The target is a methyltransferase from Cytophagia.

Target sequence: MALKIISTSDGSHSIYNDEIHETYHSVHGSINESNHVYINSGLKYFLDQEKKKKVAVLEIGFGTGLNFLLLNNYINKTEQKVYYYTIEPYPLPEEILKKLNHVSILGNKTKDIFKTIHKSEEKNIRIGENIIFKKSRVCLEEISLEKNSFDIIFFDAFAPSKQPDIWSLQNLSKVYGSMKKNGVLVTYCSSSKFKKSLTDIGYDIEVLSGPIGKKEMVRATKR

Starting nanobody, numbered sequentially along its chain: QVQLQESGGGLVQAGGSLRLSCAASGNIDDFDVVGWYRQAPGKERELVASIWFGGWTDYADSVKGRFTISRDNAKNTVYLQMNSLKPEDTAVYYCAAQEDGPRNIDFRDLSAVTYWGQGTQVTVSS

Computed backbone of the complex, before any changes:
Amino acid sequence: MALKIISTSDGSHSIYNDEIHETYHSVHGSINESNHVYINSGLKYFLDQEKKKKVAVLEIGFGTGLNFLLLNNYINKTEQKVYYYTIEPYPLPEEILKKLNHVSILGNKTKDIFKTIHKSEEKNIRIGENIIFKKSRVCLEEISLEKNSFDIIFFDAFAPSKQPDIWSLQNLSKVYGSMKKNGVLVTYCSSSKFKKSLTDIGYDIEVLSGPIGKKEMVRATKR
Amino acid sequence: QVQLQESGGGLVQAGGSLRLSCAASGNIDDFDVVGWYRQAPGKERELVASIWFGGWTDYADSVKGRFTISRDNAKNTVYLQMNSLKPEDTAVYYCAAQEDGPRNIDFRDLSAVTYWGQGTQVTVSS
């Protein structure tokens, strides 16, 4: 697999996968996209709506770990405890991870966290005072998800045109079943087919303003 | 003070099934993790399966594919479905929980356990 570091418009790196012709993050800004879609529209939105001390997050597509690093920076300033479960069947090789500038941009204090979350597989680890983290290599099709368990879903897989199987009705239904009532799913994907799939499953959807360079994103709620 | 009460143990023939229940006197959402340990005569107590607050599960290699841990939050109960039982599964089975807060989260480590049940005997005959 040929992986290449690329610069995005906010100065943060992304990765281009030459085999599937897709990037891990928006070329318009990796950090800007993650903050807009997953932190602000997902995590912060949920915490403002719900007064919970303990929050469960499921992430589909760990990738570079950028969503987690940004979540960690936010949660460290709060009293909330986060249980973070992320699924990544194809972890990035260490040689590519070393070239990313995310640690440099986010601050030296994230260096050890970045190394730890990428080295860890199938193990429960504590990150700081507030987070219990587990990363699994089991793909979404095969993983078992307990019903009514997650508050927030970060759905951050490659685009449906590049990885259609992840976005199947079966997988989206499995994720729906794993969500608690009033749980939210956030994703960059706003295709008409995807929105219809979510509605057919039973989500209450919102089409929101997208990050820089994109018109739309989706937030879906289980009522 | 939380109390954990096991039930469902007993005698079963090899190849059979049992379902263990662990009822908590408090809210199971107050734990980081709830699980099942077992101890055979002359052996050390070992973690069999666990379920975390977020709903994900862990299993010992010796039981993967045969045992399933699950929970019912409305009943404050955690279950262990044990299928394809072998004589080697004979042990006292203990419900175990880690209270929210401790820094040692390695639930395979006995010191990470905050509350223990009294135990229930499972005996698998050939």

All structures and binding outcomes here are computed predictions, not assay results.

Problem: Does changing the binder's Asp32 to Arg, Trp52 to Phe and Ile105 to Tyr weaken or strengthen predicted binding?

Solution: It weakens it greatly, so the starting design remains the baseline. There, Asp32 (CDR1) forms a salt bridge with target Lys81, while Trp52 (CDR2) and Ile105 (CDR3) rest against target Asn124 and Ile132. The variant cannot be placed reliably. Arginine may repel Lys81, but no change is isolated.

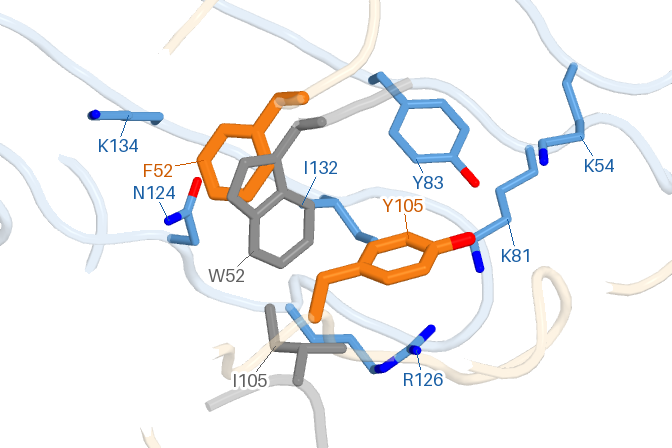
Ile105 to Tyr and Trp52 to Phe, overlaid on the baseline pose, with old side chains gray, new ones orange and target residues, including Asn124 and Ile132, blue. Throughout, dashed lines are the polar contacts of just the one model drawn; the text goes by what most predictions agree on, which may be fewer bonds.

Problem: Should I expect Asp58 to Glu, Arg103 to Asp and Ile105 to Val to leave binding intact, or alter it?

Solution: Expect it to stay about intact, and the baseline stands. Glu58 (CDR2) preserves the hydrogen bond to target Asn124 and salt bridge to target Lys134, suggesting either acid serves. Val105 keeps isoleucine's packing partners and adds a backbone hydrogen bond to Asn124, while binder positions 57 and 103 lose theirs.

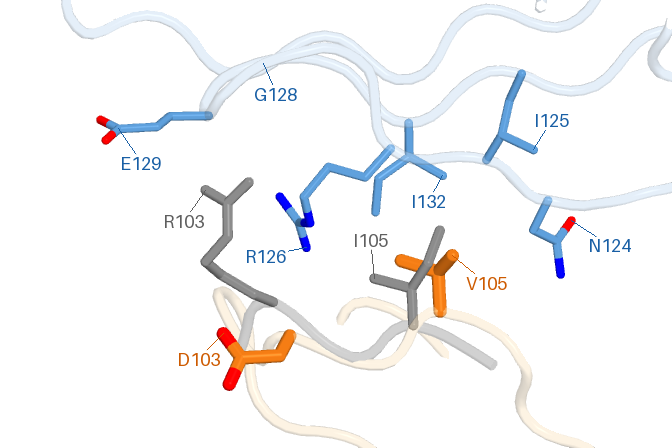
Ile105 to Val and Arg103 to Asp, with target Asn124, Arg126 and Ile132.

Problem: What do Asp32 to Asn, Asp100 to Pro and Arg103 to Ser do to affinity?

Solution: They sharply reduce predicted affinity. In the baseline, Asp100 (CDR3) pairs with target Lys54 and Lys81. Proline removes that charge and constrains the loop, a plausible cause, though the changes come together and yield no dependable complex.

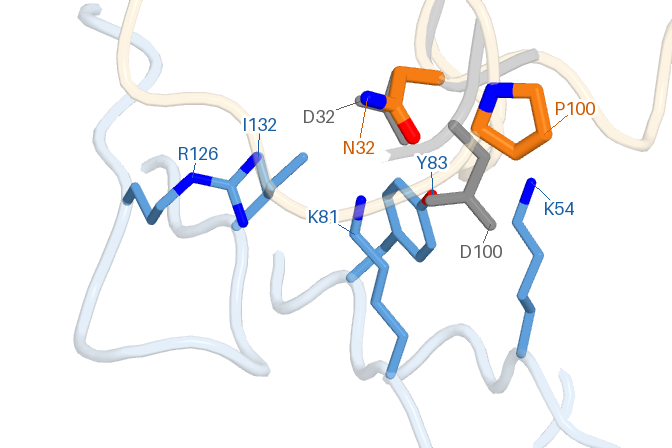
Asp32 to Asn and Asp100 to Pro, overlaid on the baseline pose beside target Lys54, Lys81 and Tyr83.

Problem: Would ordering Phe31 to Tyr give me a better binder than I have now?

Solution: No, the prediction is a much worse binder. This CDR1 residue loses its backbone hydrogen bond to target Lys54, as does binder Asp29, while binder Asp30 and Asp32 engage that lysine instead. The added hydroxyl seems to rearrange the loop unfavorably.

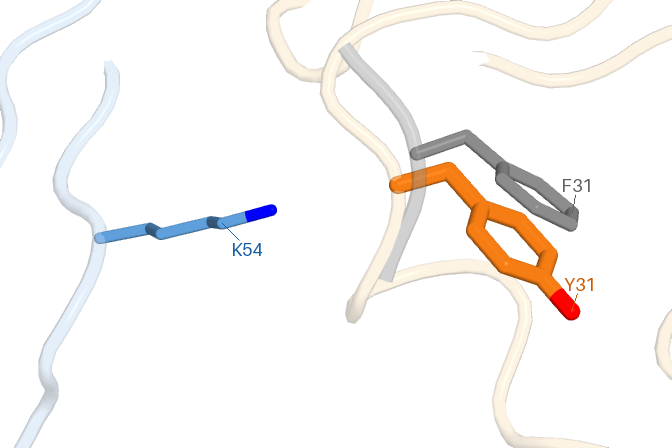
Phe31 to Tyr, with target Lys54.

Problem: Do Phe53 to Met, Gly54 to Ala and Asp100 to Met in the binder weaken or strengthen binding?

Solution: They weaken modelled binding severely. The baseline's Phe53 (CDR2) lies against target Lys54, Ala56 and Tyr83, with binder Gly54 just brushing the surface. The variant's placement is uncertain, and losing the ring, glycine's flexibility or Asp100's charge could each contribute.

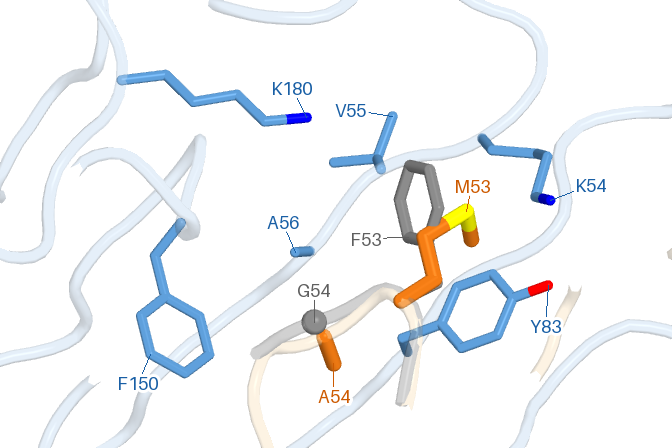
Phe53 to Met and Gly54 to Ala, overlaid on the baseline pose near target Lys54, Ala56 and Tyr83.

Problem: Should I expect Ile105 to Leu to preserve binding, or alter it?

Solution: Expect it to alter binding for the worse. Leucine touches the same target residues, Asn124, Ile125, Arg126 and Ile132, so the contacts do not explain the loss. Branching close to the backbone, as in isoleucine and valine, may fit better.

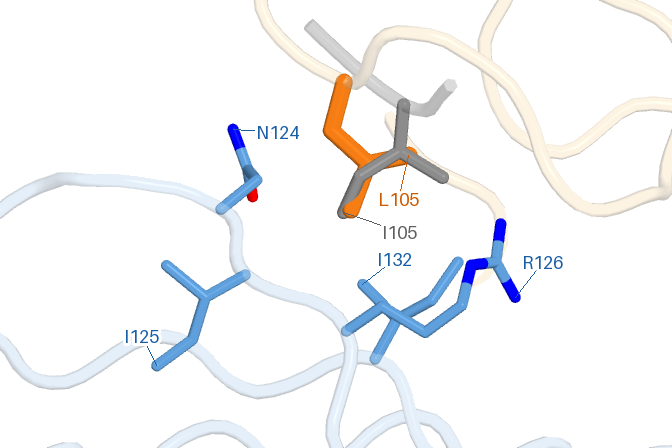
Ile105 to Leu, with target Asn124, Ile125, Arg126 and Ile132.

Problem: What happens to affinity with the binder's Gly54 to Pro, Arg103 to Asp and Ile105 to Val?

Solution: Computed affinity falls steeply. Pro54 presses against target Tyr83 and Phe150, binder Thr57 loses its hydrogen bond, and Val105 no longer reaches target Ile125 or Arg126. Asp103 sits near the like-charged target Glu129. The two CDR3 changes also appear in the earlier neutral variant, so suspicion falls on proline distorting CDR2.

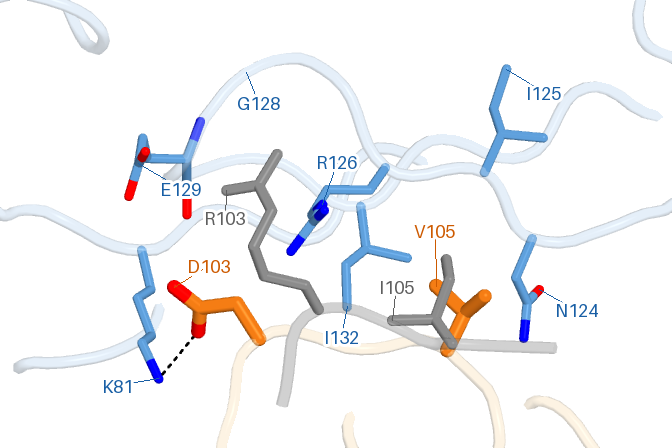
Ile105 to Val and Arg103 to Asp, with target Arg126, Glu129 and Ile132.

Problem: Would Asp100 to Arg give me a better binder?

Solution: No, a far worse one is predicted, with no trustworthy binding geometry. A positive side chain replaces the acid that bridges target Lys54 and Lys81, probably turning attraction into repulsion.

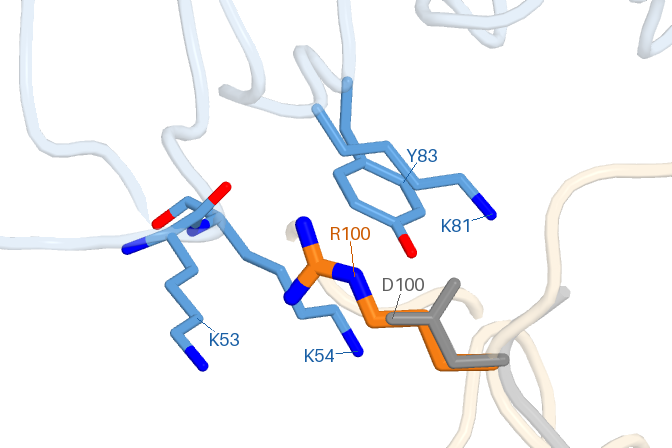
Asp100 to Arg, overlaid on the baseline pose beside target Lys54 and Lys81.

Problem: Does the binder's Gly54 to His weaken or strengthen binding?

Solution: It greatly weakens predicted binding. Glycine grazes target Ala56, Tyr83, Ser149 and Phe150, where a ring may have no room. With no reliable complex, crowding cannot be distinguished from a need for glycine's backbone freedom.

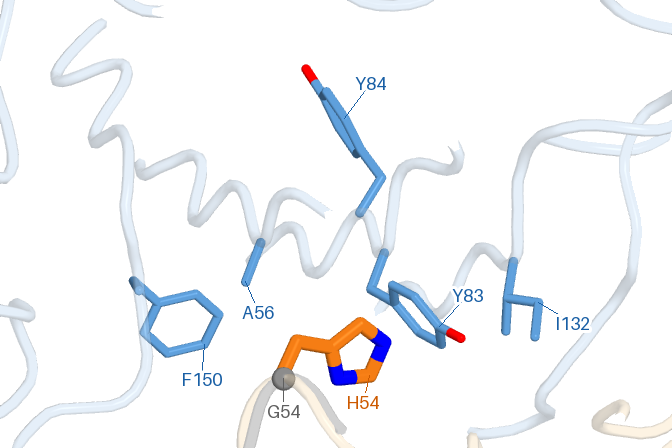
Gly54 to His, overlaid on the baseline pose near target Ala56, Tyr83 and Phe150.

Problem: Should I expect Asp29 to Asn, Phe53 to Ala and Asp100 to Asn to leave binding intact, or shift it?

Solution: Expect a large shift for the worse. Asp29 (CDR1) normally makes a backbone hydrogen bond to target Lys54, but this variant finds no convincing position. Removing two acids and an aromatic ring around that lysine plausibly costs both attraction and packing.

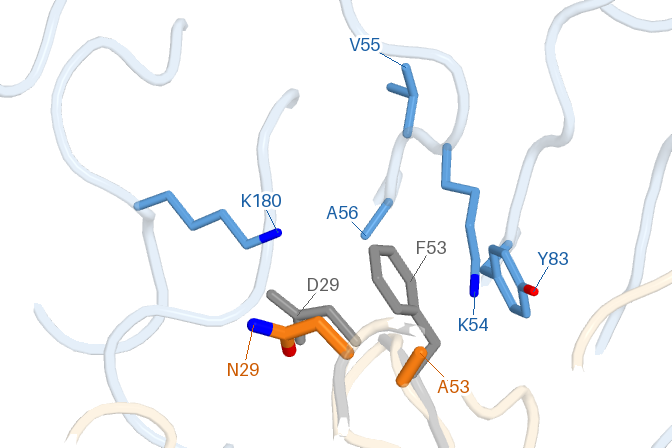
Phe53 to Ala and Asp29 to Asn, overlaid on the baseline pose near target Lys54, Tyr83 and Lys180.

Problem: What does Arg108 to Met do to affinity?

Solution: It reduces predicted affinity drastically and leaves the binding mode unresolved. Arg108 (CDR3) has no consistent target contact in the baseline, so contacts offer no explanation. It may support the loop's shape.

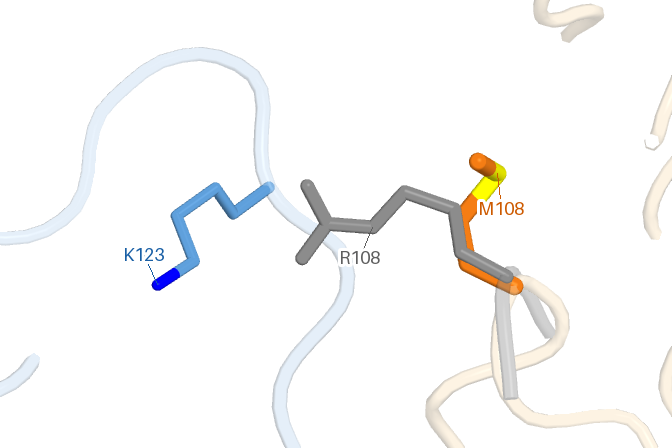
Arg108 to Met, with target Lys123.

Problem: Would ordering Gly54 to Val, Thr57 to Ile and Pro102 to Glu give me a better binder?

Solution: No, it is expected to be much worse. In the baseline, Thr57 (CDR2) has a backbone hydrogen bond to target Lys134, and Pro102 (CDR3) skims target Arg126. The new contacts cannot be established. Replacing binder Gly54 again accompanies a loss, although the other changes may share the blame.

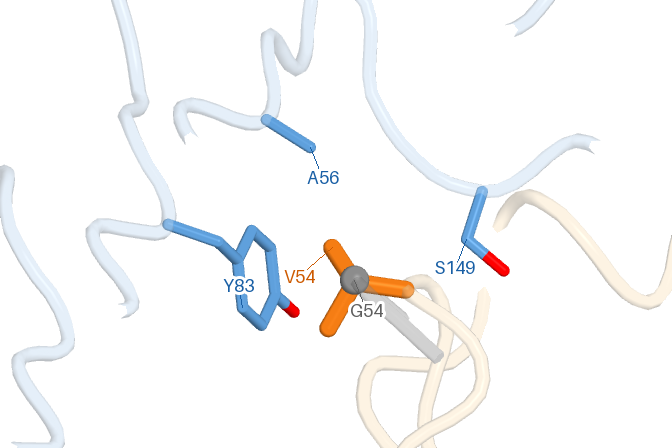
Gly54 to Val, with target Ala56, Tyr83 and Ser149.

Problem: Do the binder's Asp32 to Asn, Gly54 to Pro and Trp56 to Phe weaken or strengthen binding?

Solution: They weaken computed binding greatly, and no clear arrangement emerges. Trp56 (CDR2) ordinarily spreads across target Tyr83, Tyr84, Tyr85, Lys134 and Phe150 and hydrogen bonds to target Asn124. Phenylalanine is smaller and lacks the ring NH, which may compound the loss of glycine.

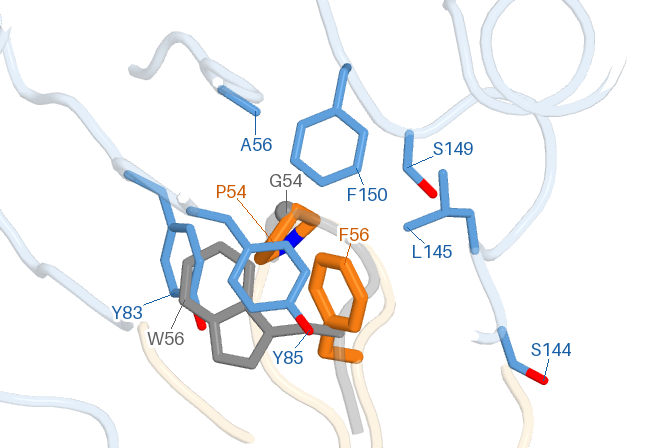
Trp56 to Phe and Gly54 to Pro, with target Tyr83, Tyr85 and Phe150.

Problem: Should I expect Asp29 to Glu, Asp32 to Asn and Pro102 to Ser to leave binding intact, or alter it?

Solution: Expect it to improve, and this variant becomes the baseline. The longer Glu29 keeps the backbone bond to target Lys54 and reaches target Lys180 for a salt bridge. Asn32 gives up the bridge to target Lys81 but retains its hydrogen bond and packing with target Tyr83. Ser102 takes over from Arg103 the backbone bond to target Arg126, and Phe53 gains contact with target Val55. No single change can be credited, but the earlier losses involving Asn32 probably stem from its companions.

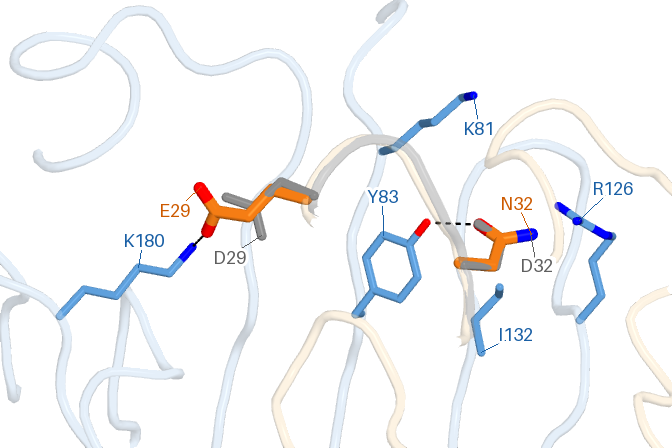
Asp32 to Asn and Asp29 to Glu, with target Lys81, Tyr83 and Lys180.

Problem: What does Phe53 to Ala alone do to affinity?

Solution: It cuts modelled affinity sharply, and the binder has no well-defined placement. A methyl group probably cannot replace the ring's packing against target Lys54, Val55, Ala56 and Tyr83. The baseline keeps Phe53.

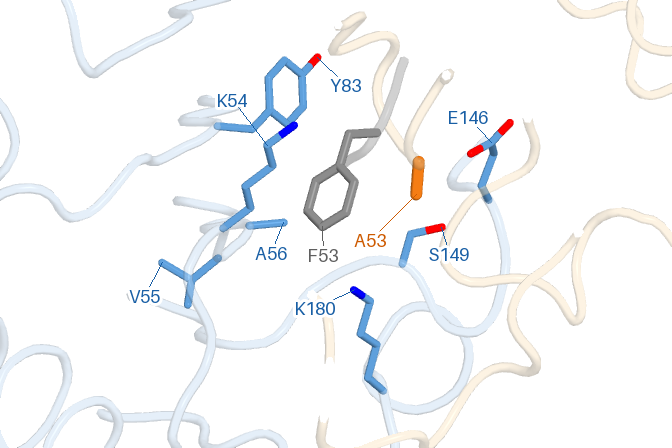
Phe53 to Ala, with target Lys54, Val55, Ala56 and Tyr83.

Problem: Would ordering Arg103 to Glu give me a better binder than I have now?

Solution: Yes, a better binder is predicted, and the change is kept. Both side chains only graze target Arg126, so direct contacts do not explain the gain. Relief of repulsion between the arginines is plausible, although Asp103, tried only alongside other changes, shows no such benefit.

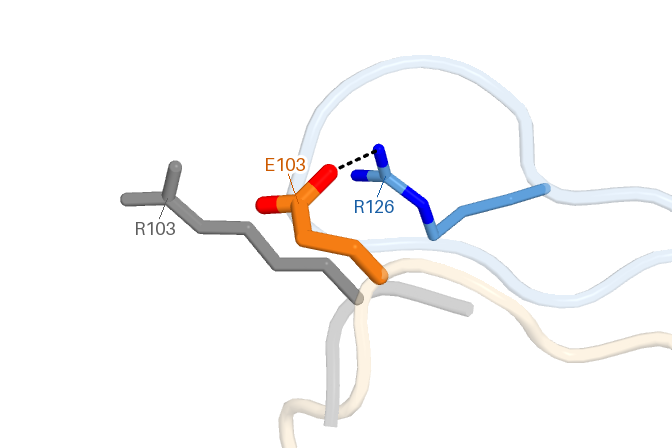
Arg103 to Glu, with target Arg126.

The best design carries Asp29 to Glu, Asp32 to Asn, Pro102 to Ser and Arg103 to Glu. It is predicted to bind far better than the start, with a confidently modelled interface.

Final sequence: QVQLQESGGGLVQAGGSLRLSCAASGNIEDFNVVGWYRQAPGKERELVASIWFGGWTDYADSVKGRFTISRDNAKNTVYLQMNSLKPEDTAVYYCAAQEDGSENIDFRDLSAVTYWGQGTQVTVSS

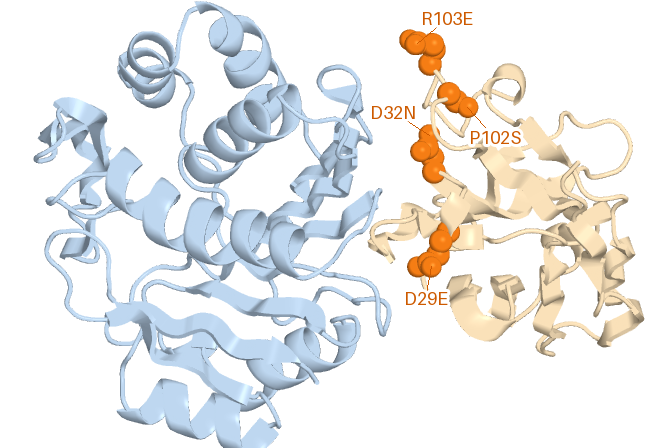
The final complex, with the target pale blue, the binder pale orange and the changed side chains as orange spheres.

The predictions favor aromatic packing from CDR2, with acids facing the target's lysines. On the binder, Trp52, Phe53 and Trp56 cover the strands around target Tyr83 and Ile132, with Phe53 supported most directly. Asp100 pairs with target Lys54 and Lys81, an acid at 58 with Lys134, and Glu29 with Lys180. Binder position 32 can be neutral if it still hydrogen bonds to Tyr83. Near target Arg126, the favored combination is Ser102, Glu103 and Ile105.

The predictions argue against a positive charge at binder position 100, removing the ring at 53, replacing Gly54, and methionine at 108. Even the conservative Phe31 to Tyr and Ile105 to Leu are expected to cost affinity.